Interviewer: The target is a tetratricopeptide repeat protein from Myxococcus: MSHTESLRLEADRKFEEGDFAGAREAYRSCLLESAPTPGALGNLSIAEDWDRLEFRIELSKRHPDSKEVRLALAHAYLNAQRPPQAVALLDELIGAETESARRIPLLLVRLRAALAARNFDIAAVDFVELWMAGAHIPPARRFRKGMLREVSGVVDPGVETMLRALESQLTSEASLLEFIAAKRGQLRALADLA

The starting nanobody, numbered sequentially along its chain, is: QVQLVESGGGSVQAGGSLRLSCAASGNIFYFQALGWFRQAPGKEREGVAALELHAGKRYYADSVKGRFTVSLDNAKNTVYLQMNSLKPEDTALYYCAAAYFVRENLALSPDEYDYWGQGTQVTVSA

Here is the predicted structure of the unmutated complex.
């Protein structure tokens, strides 16, 4: 059993026992010494009660090629109320991802970050890509249905009309860009819901 | 596509413990939430425990707080549910679920989850 594996197992034990402060320290040591794993990053995220940004920045320097660490850092920026920095990291992750289905989870996070940054150009692009994917991909379908449910009767009726029209009218990138430009105010209303 | 496979169910006497496992075929780090749900015969599926991986939030149904713990196995792309101090009322079919997003405070709602396992039976005898 390697030293790193021993540290991870101790961290897991502390986590299961509810010693989250001890688990946090042990996971941080493990993640600095070895290739980061989704489980260790996830358990660390759950064990932390404090601002994680400084550790995530250090971790990103230690593992500059890790997509998981970069995504963890993007979330840390968002949790620290620094959404423009989160958007920048997600730009890189999304740009490197070529498959539509693999883009969905990244787009969901960037939409949240863009709305928080009040970057409505990026928010509009992500919203429309997620909406259009909703015909085929289950998480995007639930996103589409959830948005219709959230805005129904609570916010400007024009936003609901816009969302329903997307299903029938958008067929090309050019019409998508035109639609985004025309509907920026409705996207602002969606940001107030989030 | 994402597949979730539960294991670790079985029969145990009241006061006993079980650990459920859920193996995921995709990279679990891209999910916002991973959750455990249960359904007793004749009842609706209910949330038991959930993780919001990146928000650092844990959710437990009131009936299991202090007894159940949800965690991740970082080497095996697996989520666990450690169930201690089991009661006959915990008898149910237990499901693992994953979602790329959940709405605020709805991580224990089944409607928020996109991917589901087949379930593993837990039976707790008096």

Designer: All structures and binding effects here are model predictions, so experiments might show something different.

Interviewer: What happens when the nanobody takes Ala55 to Lys in CDR2 and Arg103 to His in CDR3?

Designer: The score is essentially unchanged, so the starting design remains the incumbent. Arg103 forms a salt bridge with the target's Glu150 but sits near its like-charged Arg149, whereas histidine hydrogen-bonds to both. Lys55 brings a positive charge close to the target's Arg112. The effects may cancel, or each may be small.

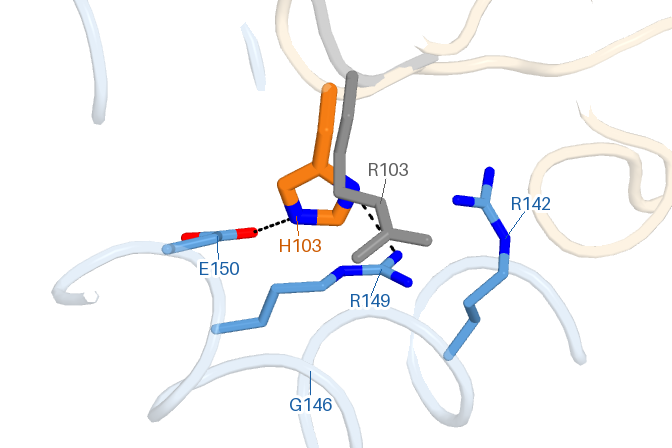
Arg103 to His near target Arg149 and Glu150, with the old side chain gray, the new one orange and target residues blue. Throughout, dashed lines are the polar contacts of just the one model drawn; the text follows the consensus of the predictions, so the two can differ.

Interviewer: And Phe29 to Gly in CDR1, with Arg103 to His?

Designer: That is a large predicted loss. The mutant has no reliable binding pose. In the incumbent, Phe29 nestles among the target's Pro38, Leu41, Glu68, Leu71 and Ala72. Glycine would vacate that mostly hydrophobic site and loosen the loop. Since His103 is tolerated in the previous mutant, glycine is the likelier cause.

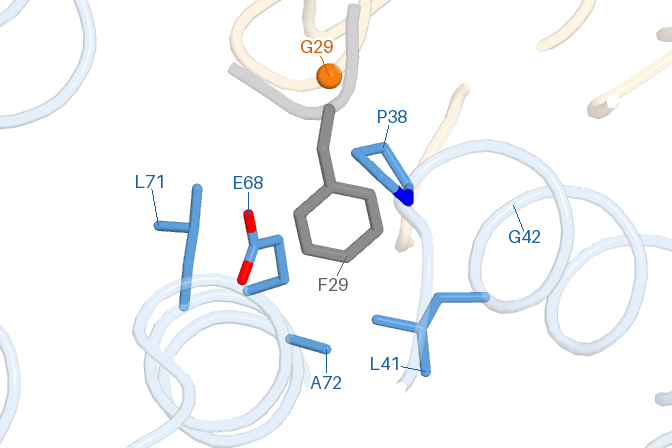
Phe29 to Gly among target Pro38, Leu41, Glu68, Leu71 and Ala72.

Interviewer: What about Asn27 to Tyr in CDR1 and Tyr115 to Arg in CDR3?

Designer: The mutant is far inferior by the score, and its placement is uncertain. Asn27 normally hydrogen-bonds to the target's Glu68, while Tyr115 rests against the target's Pro139. A bulky ring may not fit the polar contact, and arginine may cover proline poorly; either could be responsible.

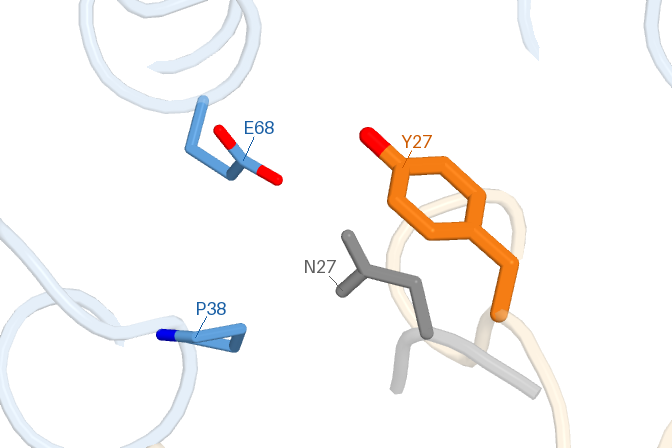
Asn27 to Tyr, laid onto the incumbent's pose, near target Pro38 and Glu68.

Interviewer: Suppose we make Tyr30 to Phe in CDR1 and Asp114 to Trp in CDR3.

Designer: The modelled interaction gets weaker. Phe30 keeps tyrosine's contacts with the target's Leu71 and Pro105, but not Leu106. Trp114 reaches the target's Leu108 and Phe143, giving up aspartate's salt bridge to Arg142. The nanobody's Phe101 and Glu112 also lose backbone hydrogen bonds to that arginine, although its Tyr113 gains one. The new hydrophobic contact apparently fails to compensate.

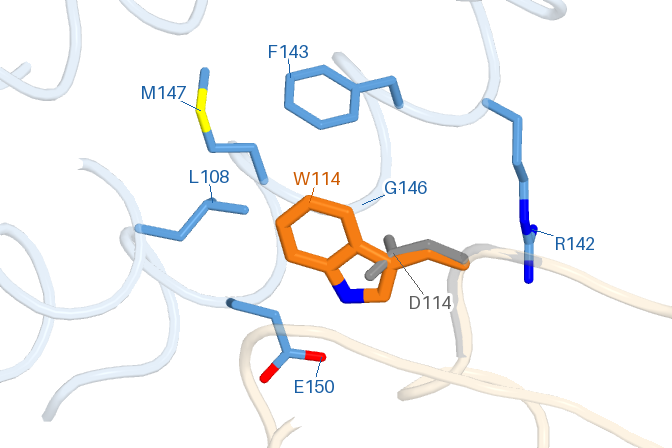
Asp114 to Trp near target Leu108, Arg142 and Phe143, with the old binder laid onto the new pose.

Interviewer: How do Gly56 to Thr in CDR2 and Asp111 to Asn in CDR3 fare?

Designer: They are predicted to destabilize the complex. Thr56 gains a hydrogen bond to the backbone of the target's Ser45, but the nanobody's Leu53 loses its bond to that serine. In the framework, Arg19 loses its salt bridge to target Glu16, and Ser71 leaves target Phe15. Residue 111 only grazes target Arg142 either way. Perhaps replacing the flexible glycine disturbs the surrounding fit.

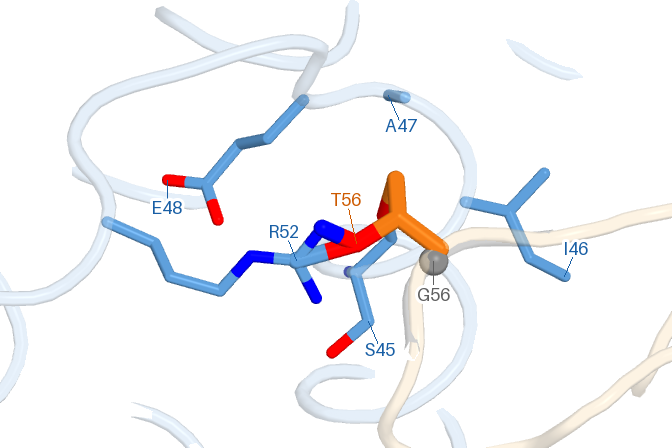
Gly56 to Thr beside target Ser45 and Ile46.

Interviewer: What comes of Phe29 to Leu with His54 to Phe in CDR2?

Designer: A large predicted loss, with no dependable pose. Leucine is hydrophobic but may not fill the site as Phe29's flat ring does. His54 lies against the target's His75 and makes a backbone hydrogen bond with its Asn79, a setting that may suit a smaller, polar ring. I cannot separate these effects.

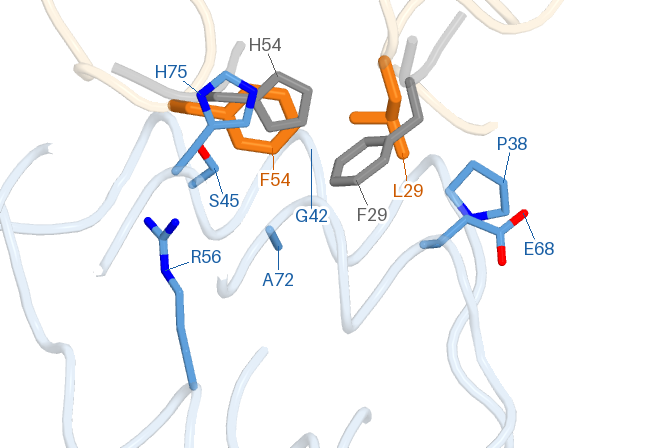
Phe29 to Leu and His54 to Phe, near target Pro38, Glu68, Ala72 and His75.

Interviewer: And Phe29 to Tyr together with Arg103 to Tyr?

Designer: The modelled interaction gets much weaker, and no convincing arrangement emerges. Tyr29 keeps the ring but adds a hydroxyl that may be hard to accommodate near the target's Leu41 and Leu71. Tyr103 cannot form the salt bridge to target Glu150. Position 29 looks particular about its side chain, though it never changes alone.

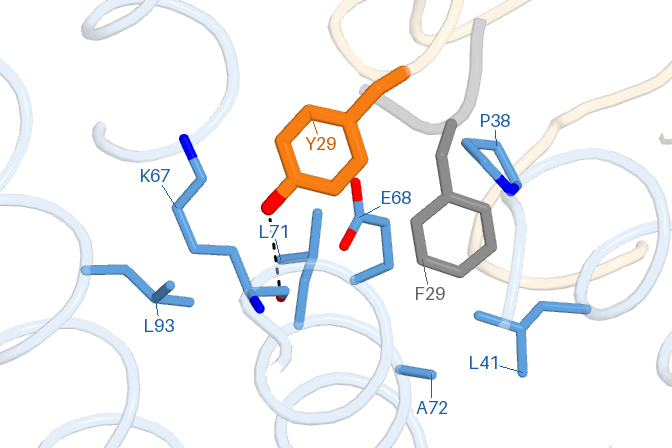
Phe29 to Tyr among target Leu41, Glu68, Leu71 and Ala72.

Interviewer: Within CDR3, what about Ala99 to Pro and Arg103 to Asn?

Designer: By the score, this mutant is far inferior. It cannot be placed with confidence. Ala99 only brushes the target's Arg142, but proline restricts the backbone and could misdirect the neighboring Tyr100 and Phe101 of the nanobody. Asn103 also removes the charge that pairs with target Glu150, although the first mutant tolerates losing that salt bridge.

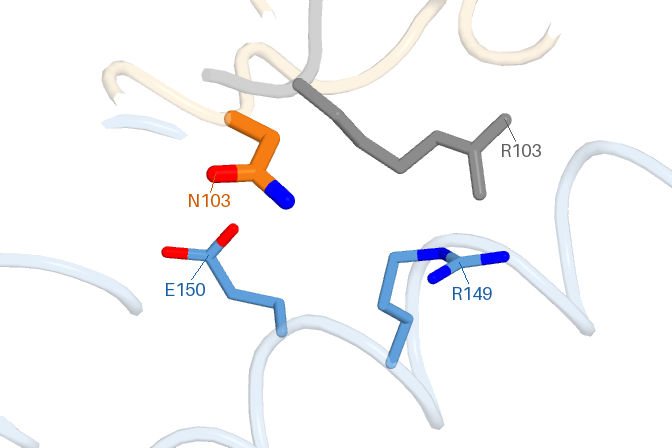
Arg103 to Asn near target Arg149 and Glu150.

Interviewer: Take Glu52 to Tyr in CDR2 and Phe101 to Met in CDR3.

Designer: The pair is predicted to destabilize the complex. Glu52 is marginal at the interface, and tyrosine finds no lasting contact. Phe101 lies against the target's Leu108, Arg142 and Phe143. Methionine keeps Leu108 but turns toward the target's Gly146, Met147 and Glu150, losing the backbone hydrogen bond to Arg142. A rigid ring may hold this loop better than a flexible chain.

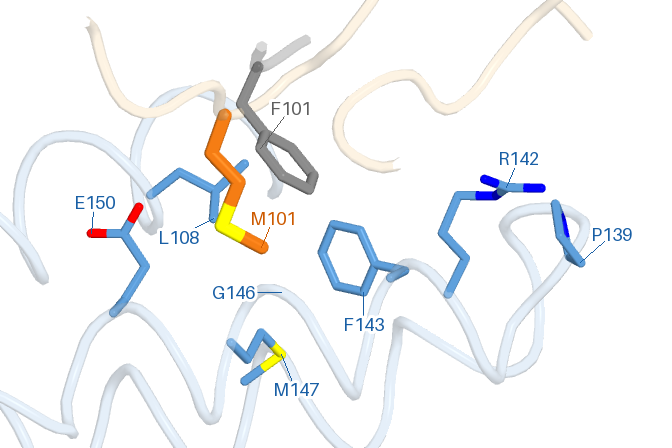
Phe101 to Met near target Leu108, Arg142, Phe143 and Met147.

Interviewer: What do Asn27 to Trp and His54 to Asn do?

Designer: They give a large predicted loss and leave the pose unresolved. Tryptophan puts bulk where Asn27 bonds to the target's Glu68, and Asn54 lacks the ring that meets the target's His75. Both positions also change in earlier mutants that fare badly, but always alongside another substitution.

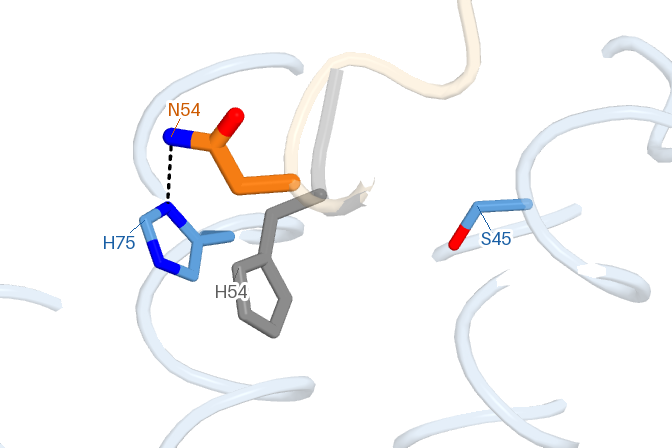
His54 to Asn near target Ser45 and His75.

Interviewer: How about Leu53 to Ile and Ala55 to Lys, both in CDR2?

Designer: This mutant is superior by the score and becomes the incumbent. Ile53 keeps the backbone hydrogen bond to the target's Ser45 and adds contact with its Gly42. A glycine leaves room on a helix surface, which isoleucine's branch may fill well. Lys55 again sits near the target's like-charged Arg112. That makes isoleucine the more plausible contributor, though it is not tested alone.

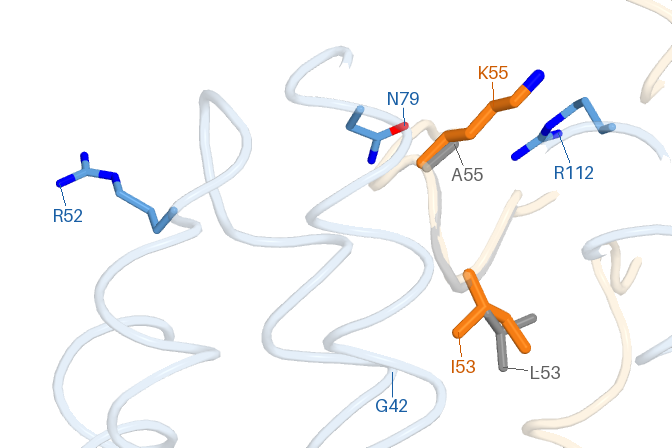
Ala55 to Lys and Leu53 to Ile, near target Gly42, Arg52, Asn79 and Arg112.

Interviewer: From that incumbent, what about Arg58 to Trp in CDR2 and Asp114 to Leu?

Designer: The modelled interaction gets weaker. Arg58 lies along the target's Phe20 and Ile46, whereas tryptophan only skims Ile46. Leu114 reaches target Phe143 but forfeits the Arg142 salt bridge, as Trp114 does. The nanobody shifts, breaking the links from its Arg19 to target Glu16 and from its Asn27 to target Glu68. Again, hydrophobic contact seems a poor exchange for aspartate's charge.

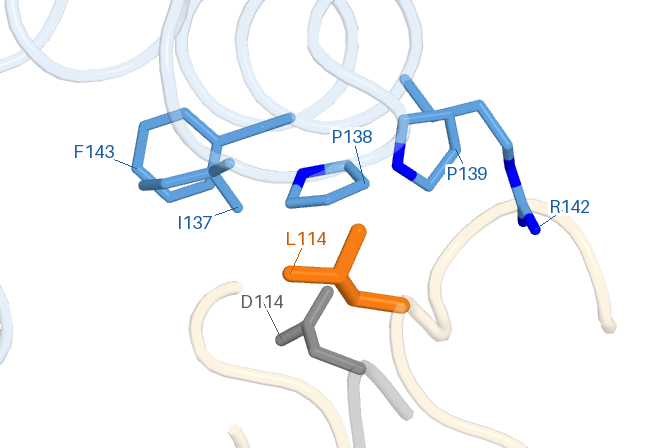
Asp114 to Leu near target Pro138, Pro139, Arg142 and Phe143.

Interviewer: And Lys55 to Ser with Tyr100 to Gln in CDR3?

Designer: That is a predicted loss. Serine removes the like-charge pairing with target Arg112 but makes little contact itself. Tyr100 spans the target's Pro105 and Pro139, while glutamine keeps only Pro139. The pose moves, and the nanobody's Arg19 and Asn27 again lose their partners. Aromatic rings stack well against proline, which may explain the preference for tyrosine.

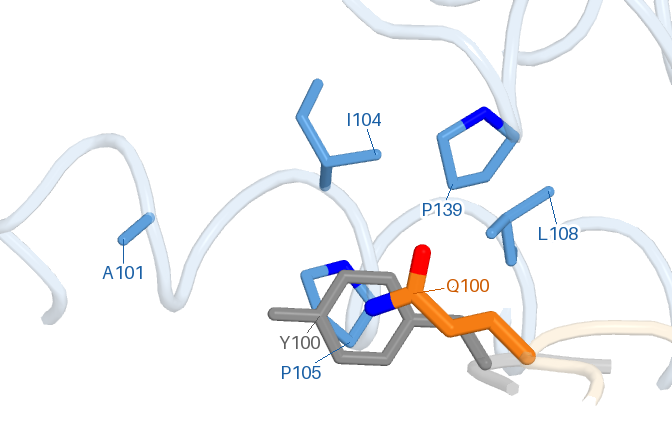
Tyr100 to Gln near target Pro105 and Pro139.

Interviewer: What about Tyr100 to Phe combined with Phe101 to Met?

Designer: These are predicted to destabilize the complex greatly. Phe100 keeps the target's Pro105 and gains Leu108, but leaves Pro139. Met101 touches the target's Leu108 and Phe143 while losing Arg142, and the nanobody's Glu112 loses its salt bridge to that arginine. Both methionine mutants disturb the contacts around Arg142, suggesting that the original ring helps organize them.

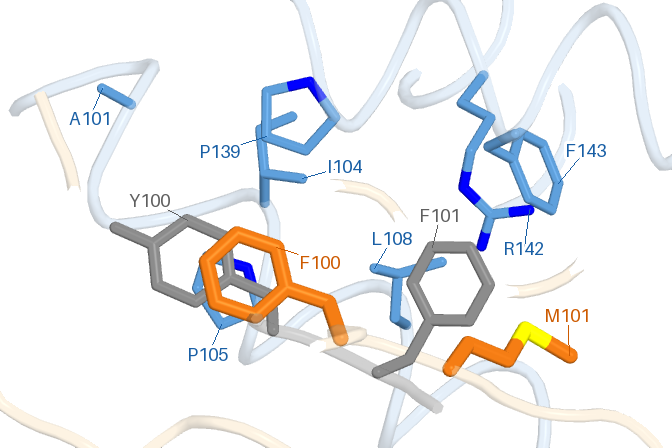
Phe101 to Met and Tyr100 to Phe, near target Pro105, Leu108, Pro139, Arg142 and Phe143.

Interviewer: How does the nanobody respond to Gln32 to Glu in CDR1 and Lys57 to Ile in CDR2?

Designer: With a predicted gain, making this the incumbent. Gln32 has no stable partner, but glutamate forms a salt bridge with the target's Arg112, and the nanobody's Lys55 no longer sits near that arginine. Residue 57 makes no lasting contact either way. The nanobody's Ile28 gains contact with target Pro38, and its Asn74 with target Asp12 and Tyr27, while backbone hydrogen bonds to target Ser45 and Asn79 disappear. Charge pairing is a plausible explanation, but Ile57 could contribute indirectly.

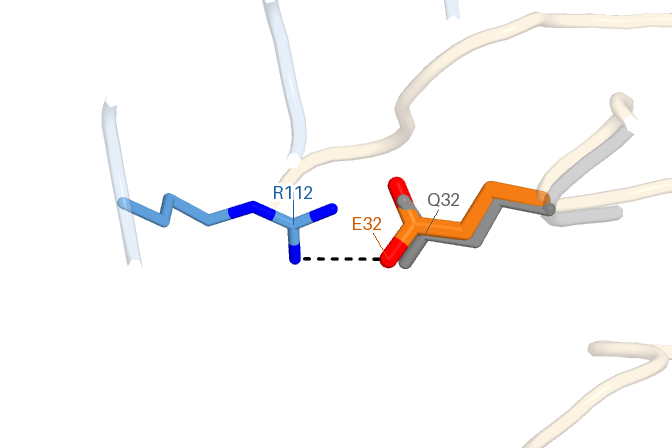
Gln32 to Glu beside target Arg112.

Interviewer: On that background, what about Arg103 to His and Ala107 to Val in CDR3?

Designer: The score holds level, so the incumbent stays. His103 loses the salt bridge to target Glu150, and this time finds no steady replacement. Neither alanine nor valine at 107 engages the target. The bridge seems dispensable, perhaps because removing it also relieves repulsion from target Arg149.

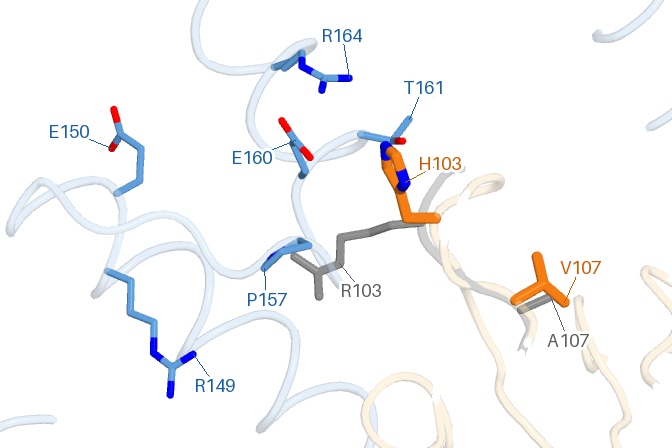
Arg103 to His and Ala107 to Val, with target Arg149, Glu150 and Pro157.

Interviewer: And Glu52 to Ile with Arg103 to His?

Designer: The mutant is inferior by the score. His103 again lets go of target Glu150, and residue 52 has no steady contact before or after. Nearby, the nanobody's His54 and Lys55 lose backbone hydrogen bonds to the target's Arg52, and its Ile28 leaves target Pro38. Since His103 is tolerated in other pairings, I suspect Glu52 supports the shape of CDR2.

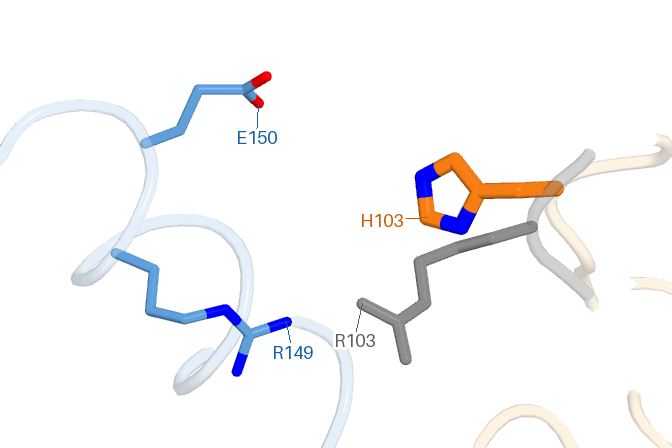
Arg103 to His near target Arg149 and Glu150.

Interviewer: Which design is best overall?

Designer: The one carrying Gln32 to Glu, Leu53 to Ile, Ala55 to Lys and Lys57 to Ile. It is far superior to the start by the score, although its predicted interface is only moderately confident.

Its sequence is: QVQLVESGGGSVQAGGSLRLSCAASGNIFYFEALGWFRQAPGKEREGVAALEIHKGIRYYADSVKGRFTVSLDNAKNTVYLQMNSLKPEDTALYYCAAAYFVRENLALSPDEYDYWGQGTQVTVSA

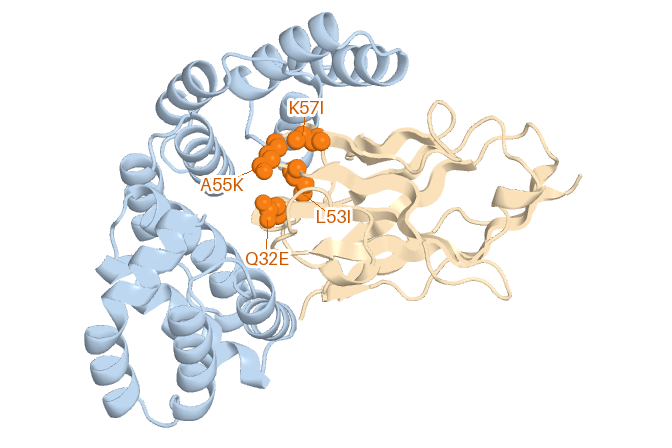
The final complex, with the target pale blue, the binder pale orange and side chains that differ from the start as orange spheres.

Interviewer: What does this target want from a binder?

Designer: The predictions favor aromatic side chains on its hydrophobic patches: the nanobody's Phe29 by target Leu41, Leu71 and Ala72, Tyr30 by Pro105 and Leu106, Tyr100 across Pro105 and Pro139, and Phe101 by Leu108 and Phe143. They also favor acidic partners for target arginines, with the nanobody's Glu112 and Asp114 at Arg142, and its Glu32 at Arg112.

Around these, the favored nanobody keeps a small polar Asn27 by target Glu68, His54 against target His75 and a branched Ile53 over target Gly42. Its framework contributes through Arg19, Ser71, Leu72 and Asn74, while position 103 accepts arginine or histidine.

Because the substitutions come in pairs, individual preferences remain inferences. Still, the predictions argue against replacing Phe29 or Phe101, putting large rings at 27, trading Asp114 for a hydrophobic residue, or disturbing likely loop supports such as Glu52, Gly56 and Ala99.